Substitutions in a minibinder against a bacterial flavoprotein

The target, a flavoprotein from Bacteria candidate phyla, had this sequence: MKIAWCITGAEMFLNEVIELIRKIDKEKVEIFLSKSAMEILARYKILEKLEGYKINDEGNTSIFVITKLFSGRFDKIVIAPCSTNTIAKMVHGISDTLVTNIFSQGGKLRIPIYILPSDNQEFIEFSTISGKKHLLFMREIDRENLKKLAKFEGVKIFNNVRELEAALFDQG

The starting binder, 79 residues long, had this one: SRPRFSDERVDKFADLQQDAVRRLEEIGAPPDAARRLLHRIVDLVLEVYRSGDEAGAEARRREIRAFADEGIARIAASQ

The two are predicted to dock like this:
């Protein structure tokens, strides 16, 4: 089984997601970074933790990602963390980024899509990677978009990294 | 069921596409002309994958490379 792992621009869950990816054999996962995710990973020097993994970003593979999906290489798509902006684009059929293209074409190909939303609670105490703390509240539009996303064929939404990990290793 | 090509085949097609991008940048291709050629190359690769014909994939890759070579040369000559 090989996974197309999309990372979007969200700091929530990011460290846990990186550690989960590092439990997966390098040949079994290929990473796809949104522009914002690349900036965050570079800014906090997290990108080096993924040394040896195949990494694709908006600047070097965006036009070609579709051909990789059609090759049959990937058995599963994971979008984790998945930002509220990316979810909004996905549920409205907007596919103008690397990750939203993967979501759209992956759905047409009936590839299972596992999503860990970065913002999945009514409110959270959020610590940035730099250590600053914020109290954040889910907006009604974000809640509505999550409900729409959950109705998509082949999409499964997870509440935390532990649930996502269990689903990845229980399937095969 | 989806067609499935070996990782080696997929990587060779990816290399062809990446090489085309690099070559278009080296000649300073106008962005619209470069995008149009790259999109046609993508369409040809998709035709291979949709066919499911792994045995014929290398021959098609050579044909697509020749198409890319001709397109790049045409763009270079028009500058």
């Amino acid at each position: 089984m090989k996974i197309a792992w999309c990372i979007t621009g969200a700091e929530m869950f990011l460290n846990e997601v990186i550690e989960l990816i590092r439990k997966i054999d390098k040949e079994k996962v290929e990473i796809f970074l949104s522009k914002s995710a690349m900036e965050i990973l570079a800014r906090y020097k997290i990108l080096e933790k993924l040394e040896g993994y195949k990494i694709n970003d908006e600047g070097n593979t965006s036009i070609f990602v579709i051909t990789k999906l059609f090759s049959g290489r990937f058995d599963k798509i994971v979008i984790a963390p998945c930002s509220t902006n990316t979810i909004a684009k996905m549920v409205h059929g907007i596919s103008d980024t690397l990750v939203t293209n993967i979501f759209s074409q992956g759905g047409k190909l009936r590839i299972p899509i596992y999503i860990l939303p970065s913002d999945n609670q009514e409110f959270i105490e959020f610590s940035t990677i730099s250590g600053k703390k914020h109290l954040l509240f889910m907006r009604e539009i974000d809640r509505e978009n999550l409900k729409k996303l959950a109705k998509f064929e082949g999409v499964k939404i997870f509440n935390n990294v532990r649930e996502l990990e269990a689903a990845l290793f229980d399937q095969g | 069921s989806r067609p499935r090509f070996s990782d080696e085949r997929v990587d060779k097609f990816a290399d062809l596409q990446q090489d085309a991008v690099r070559r278009l940048e080296e000649i300073g291709a106008p962005p619209d002309a470069a995008r149009r050629l790259l999109h046609r190359i993508v369409d040809l690769v998709l035709e291979v994958y949709r066919s499911g014909d792994e045995a014929g994939a290398e021959a098609r890759r050579r044909e697509i490379r020749a198409f890319a070579d001709e397109g790049i040369a045409r763009i270079a000559a028009s500058q």

The site centred on a helical stretch of the target presenting Ile63, Phe64, Ile66, Thr67, Phe70 and Ser71, bordered by the positively charged Lys2, Lys54, Lys68 and Arg73. The binder met it with its first two helices and its N-terminal loop. All structures and binding effects described here were computed, and none was measured. Each mutant was made from the current lead, initially the starting design, and compared with it.

The first mutant changed Asp11 to Asn in the binder's first helix, where the aspartate formed salt bridges with the target's Lys54 and Arg73. It came out far behind in the prediction, with no reliable placement on the target. Asparagine is similar in shape but neutral, which suggests that the charge mattered.

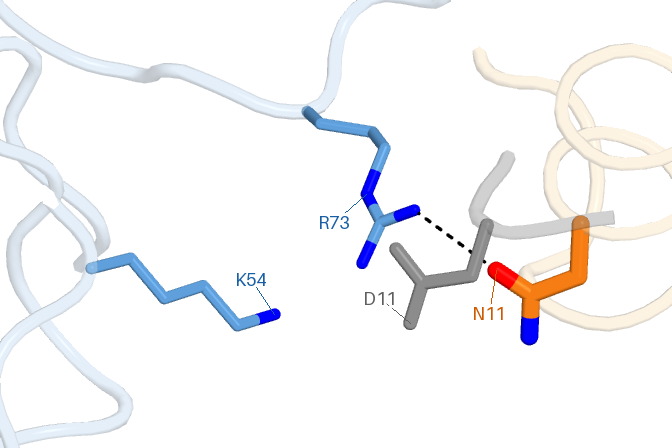
Asp11 to Asn beside the target's Lys54 and Arg73, with the old side chain gray, the new one orange and target residues blue. These views use one predicted model apiece and draw its polar contacts as dashes; the description keeps to bonds found in a majority of the models.

Binder Asp7, in the same helix, paired with the target's Lys2 and Arg73 and made a backbone hydrogen bond to the latter. Changing Asp7 to Leu was predicted to be severely damaging, and left the binding mode uncertain. A hydrocarbon side chain probably made a poor neighbour for these positive charges.

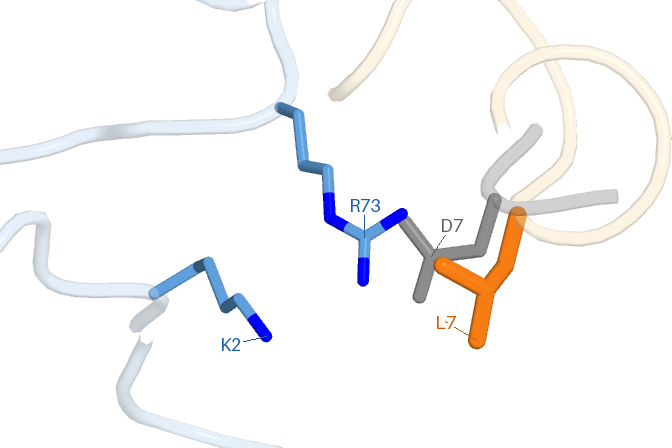
Asp7 to Leu, with the target's Lys2 and Arg73.

One mutant combined Val21 to Ala, His39 to Tyr and Leu46 to Arg. Val21, in the first helix, touched the target's Phe64; in the second helix, His39 touched Ile63, and Leu46 lay against Ile66, Thr67 and Phe70. The set was predicted to be tolerated, with no real gain, and was not kept. Ala21 and Tyr39 retained the old partners, while Arg46 held only Phe70. These positions may be permissive, or the effects may have cancelled.

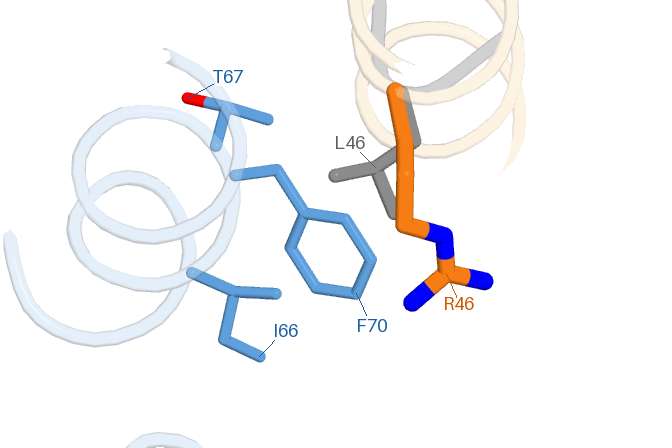
Leu46 to Arg, with the target's Ile66, Thr67 and Phe70.

Changing Asp7 to Trp replaced the binder's partner for target Lys2 and Arg73 with a large aromatic ring. This mutant was a far poorer predicted binder and could not be positioned with confidence. As with leucine, losing a small acidic group was the likely cause.

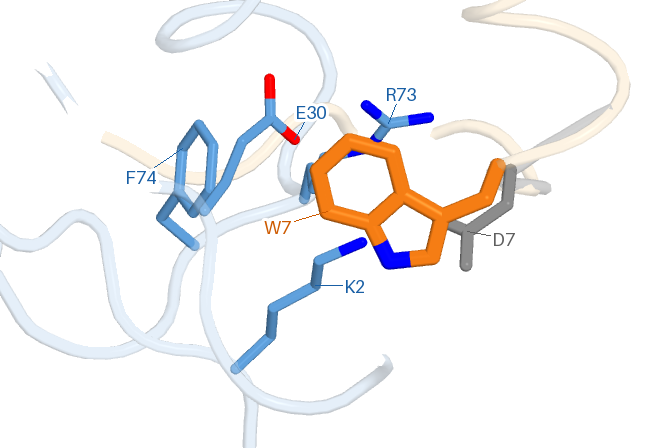
Asp7 to Trp, overlaid on the earlier design's pose, with the target's Lys2, Glu30, Arg73 and Phe74.

Binder Ala14, in the first helix, only grazed the target's Lys68. With Ala14 to Asp, the design was predicted to bind much better, and it became the current lead. The new carboxylate formed salt bridges with Lys54, Lys68 and Arg73, which apparently outweighed its closeness to the target's negative Glu30. Binder Arg50 also gained contact with Phe70, while Val21 lost Phe64.

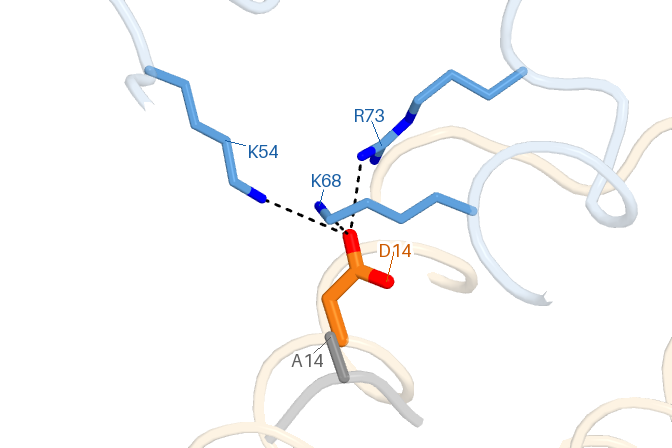
Ala14 to Asp, with the target's Lys54, Lys68 and Arg73.

Next came Asp7 to Glu, Gln18 to Asn and Arg35 to Ile together. In the current lead, Asp7 bonded to the target's Arg73, Gln18 rested on Phe64, and Arg35 brushed Ile63. The combination fell far behind in the prediction. Glu7 formed salt bridges with Lys2 and Arg73 but lacked the backbone hydrogen bond, Asn18 hardly reached Phe64, and Ile35 made no lasting contact. No single substitution could be blamed, though keeping an acid at position 7 did not protect this mutant.

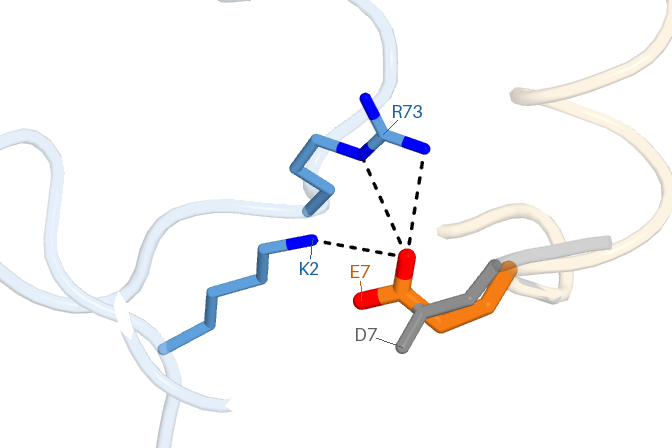
Asp7 to Glu, with the target's Lys2 and Arg73.

Val42 to Ala trimmed a side chain in the binder's second helix that sat against the target's Phe64 and Thr67. The mutant was predicted to bind worse. Alanine kept Phe64 but lost Thr67, and binder Asp14 lost its salt bridge to Arg73. Valine's branched side chain probably filled space that helped seat the helices.

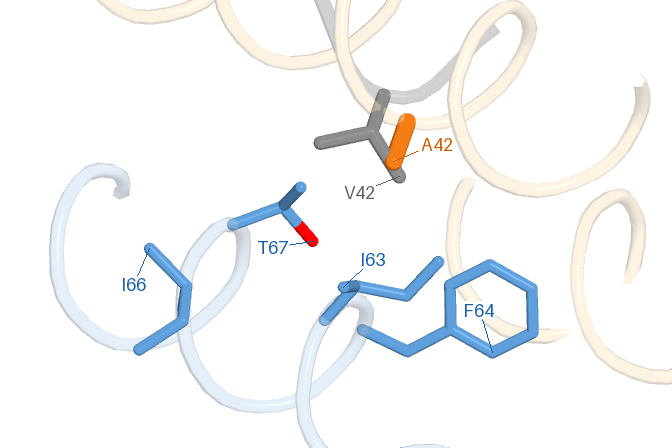
Val42 to Ala, with the target's Ile63, Phe64, Ile66 and Thr67.

Asp11 to Thr altered the binder residue that still bridged the target's Lys54 and Arg73. The prediction put it far behind the current lead. Threonine made no persistent target contact, and new contacts from binder Val21 and Glu25 to Asn60 did not compensate. Like the asparagine result, this pointed to a need for negative charge here.

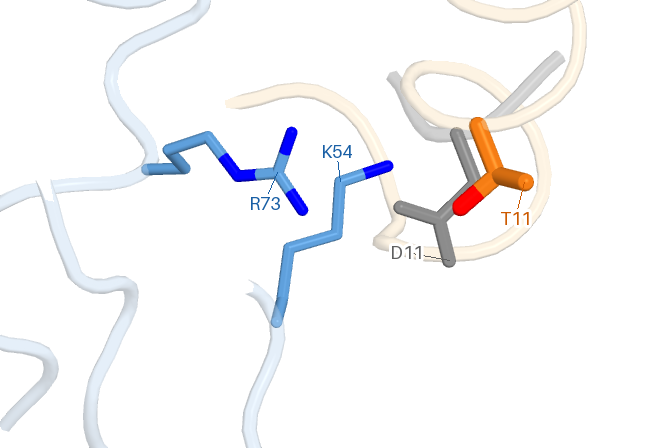
Asp11 to Thr, with the target's Lys54 and Arg73.

In the binder's N-terminal loop, Arg2 touched the target's Leu109 and hydrogen-bonded to its backbone. Arg2 to Asp left predicted binding essentially unchanged and was not carried forward. The aspartate had no stable partner on the target, so the arginine's contacts seemed to contribute little.

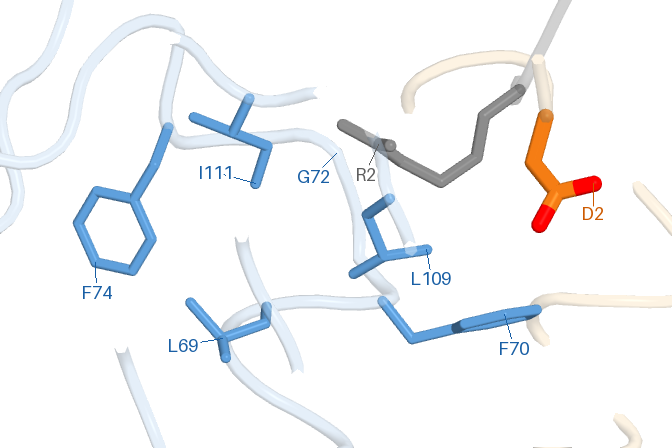
Arg2 to Asp, with the target's Leu69, Phe70, Gly72, Phe74, Leu109 and Ile111.

Gln18 to Trp enlarged a residue of the binder's first helix that rested on the target's Phe64. The result was a much poorer predicted binder. Tryptophan reached Asn60 and Thr61 as well as Phe64, so the contacts did not explain the loss. Its bulk may have been awkward beside this partly polar surface.

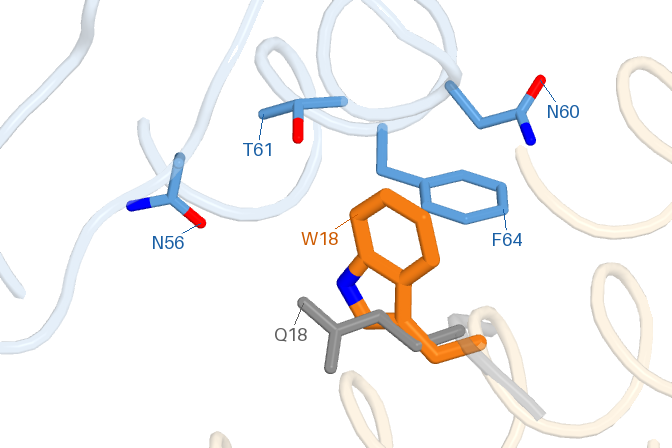
Gln18 to Trp, with the target's Asn56, Asn60, Thr61 and Phe64.

Gln18 to Glu gave that same neighbour of target Phe64 a negative charge at nearly the same size. It came out ahead in the prediction and became the current lead, retaining Asp14. Glu18 kept Phe64 and added a salt bridge to Lys54, while binder Val21 regained Phe64. Glutamate probably had both the length and the charge to serve the ring and the lysine together.

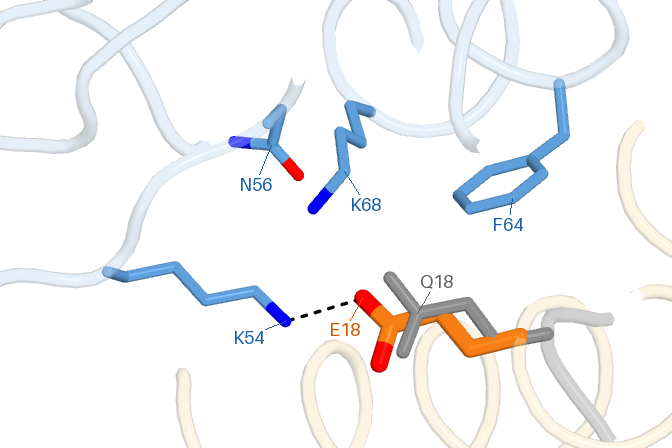
Gln18 to Glu, with the target's Lys54, Asn56, Phe64 and Lys68.

Its neighbour in the binder, Gln17, lay against the target's Phe64 and Thr67 and hydrogen-bonded to the threonine. Gln17 to Tyr was predicted to be strongly damaging. Tyrosine touched only Phe64, and binder Glu18 and Val21 both lost hold of that ring. The missing hydrogen bond, perhaps together with crowding, was the likely cost.

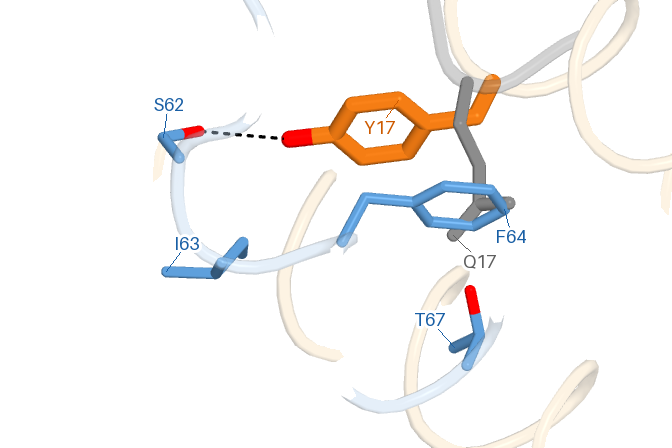
Gln17 to Tyr, with the target's Ser62, Ile63, Phe64 and Thr67.

Tyr49, in the binder's second helix, covered the target's Thr67, Phe70 and Ser71. After the substitution of Tyr49 to Leu, the design was predicted to bind far worse. Leucine touched the same residues, although binder Asp7 lost its salt bridge to Arg73. The local contacts offered little explanation; a broad, flat ring may simply fit this surface more closely.

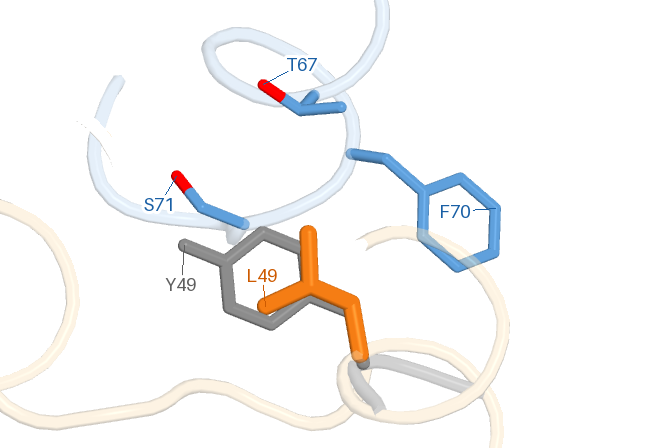
Tyr49 to Leu, with the target's Thr67, Phe70 and Ser71.

Tyr49 to Thr put a short, hydroxyl-bearing side chain in place of the ring over target Thr67, Phe70 and Ser71. This mutant trailed far behind in the prediction, and no dependable complex emerged. Taken with leucine, it suggested that neither aliphatic bulk nor a hydroxyl alone could replace tyrosine.

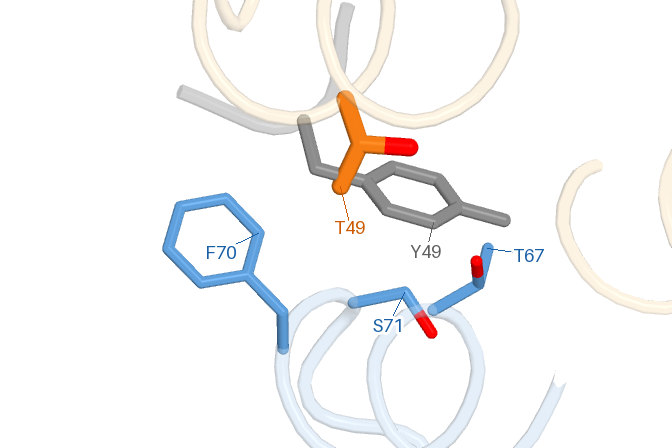
Tyr49 to Thr, with the target's Thr67, Phe70 and Ser71.

Another mutant joined Arg4 to Lys, Val10 to Asp and Gly28 to Asn. Arg4, in the binder's N-terminal loop, hydrogen-bonded to the backbone of target Gly72 and Arg73 and paired with Asp75. Val10, in the first helix, touched Ser71 and Arg73, while Gly28 lay in a loop without regular target contact. The set was predicted to be advantageous and became the current lead. Lys4 kept the Asp75 salt bridge and contact with Gly72, but not the hydrogen bonds, and Asn28 stayed off the target. Asp10 formed a salt bridge with Arg73, which binder Asp7 and Asp11 now released. That exchange may have helped, but no substitution was tested alone.

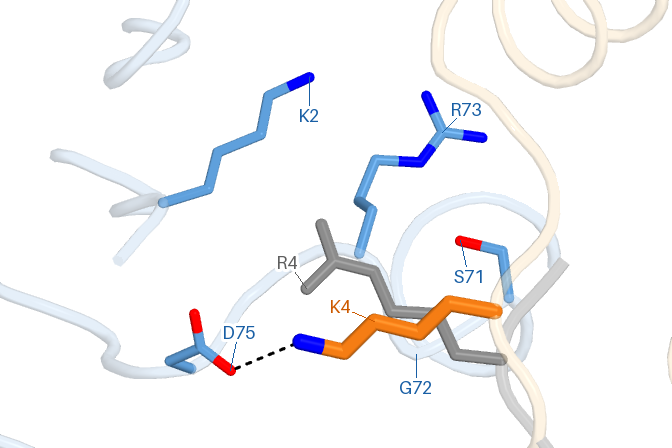
Arg4 to Lys, with the target's Lys2, Ser71, Gly72, Arg73 and Asp75.

Arg50 to Met changed a residue in the binder's second helix that leaned on the target's Phe70. It gave a far poorer predicted binder. Methionine still touched Phe70, but binder Asp10 packed less against Arg73 and Glu18 lost Phe64. Arginine's charged group may favour the aromatic ring, though the contacts did not establish this.

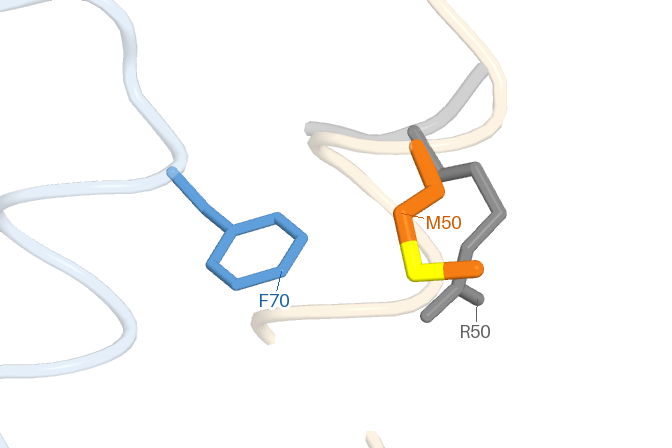
Arg50 to Met, with the target's Phe70.

Gln17 to Met exchanged the binder amide that touched target Phe64 and hydrogen-bonded to Thr67 for a nonpolar chain of similar length. The mutant was predicted to bind much worse, and its position on the target was unresolved. Since tyrosine also fared poorly, glutamine's hydrogen bond seemed more important than hydrophobic surface.

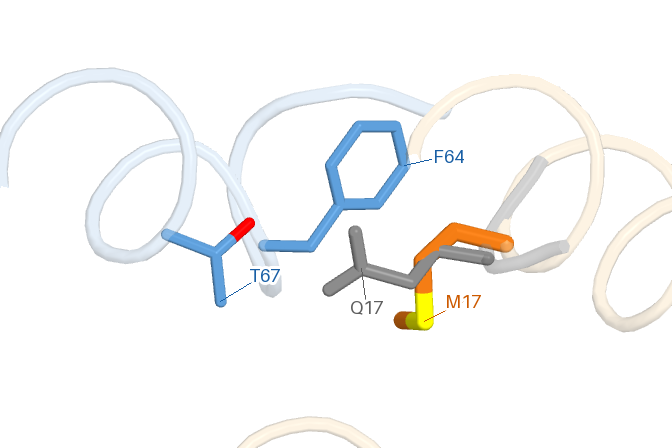
Gln17 to Met, overlaid on the earlier design's pose, with the target's Phe64 and Thr67.

Glu70 to Arg reversed a charge in the binder's third helix, at a position with no sustained target contact. The prediction left it far behind, without a trustworthy bound structure. Interface contacts could not account for this. The substitution may have disturbed the binder's fold or weakened its overall attraction to a positive site.

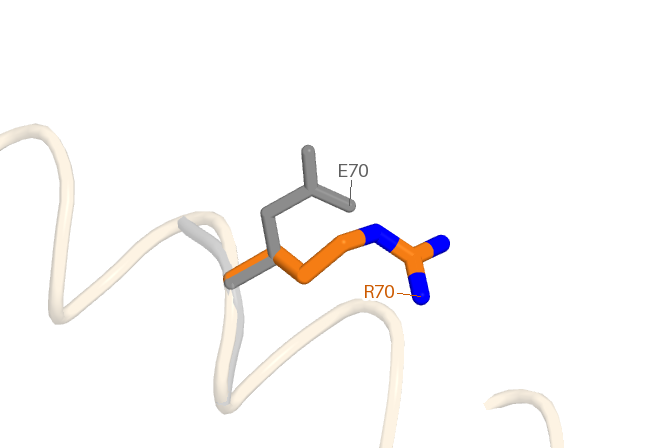
Glu70 to Arg, overlaid on the earlier design's pose, with no target residue near enough to be drawn.

The best design overall carried Arg4 to Lys, Val10 to Asp, Ala14 to Asp, Gln18 to Glu and Gly28 to Asn. It was a far better predicted binder than the start, with a confidently modelled interface.

Its sequence was: SRPKFSDERDDKFDDLQEDAVRRLEEINAPPDAARRLLHRIVDLVLEVYRSGDEAGAEARRREIRAFADEGIARIAASQ

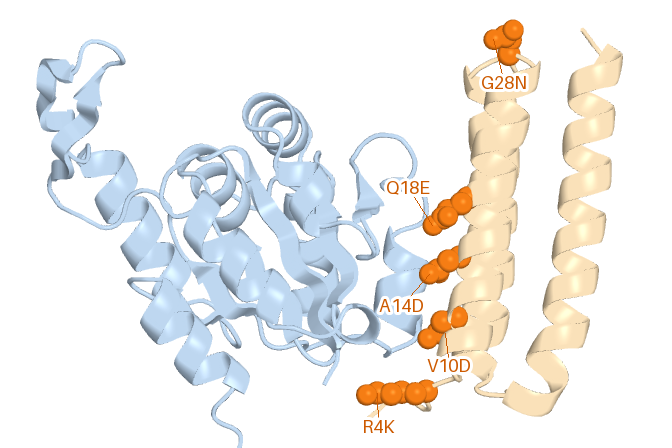
The final complex, with the target pale blue, the binder pale orange and the side chains that differ from the start as orange spheres.

For this target, the predictions favoured acidic residues along the binder's first helix, facing Lys54, Lys68 and Arg73. Asp14 and Glu18 had the clearest support, each from a single substitution, whereas Asp10 was supported only as part of a set. Neutral replacements for Asp7 and Asp11 were predicted to be very damaging in earlier leads, although neither aspartate held a steady target contact in the final model.

Against the target's Phe64, Thr67, Phe70 and Ser71, the predictions favoured a close fit: a hydrogen-bonding glutamine at binder position 17, valine over alanine at 42, tyrosine at 49 and arginine over methionine at 50. Position 2 looked permissive, and positions 21, 39 and 46 possibly so. The predictions argued against large aromatics at 7, 17 and 18, against shrinking 42 or 49, and against reversing the charge of binder Glu70, even though it lay outside the interface.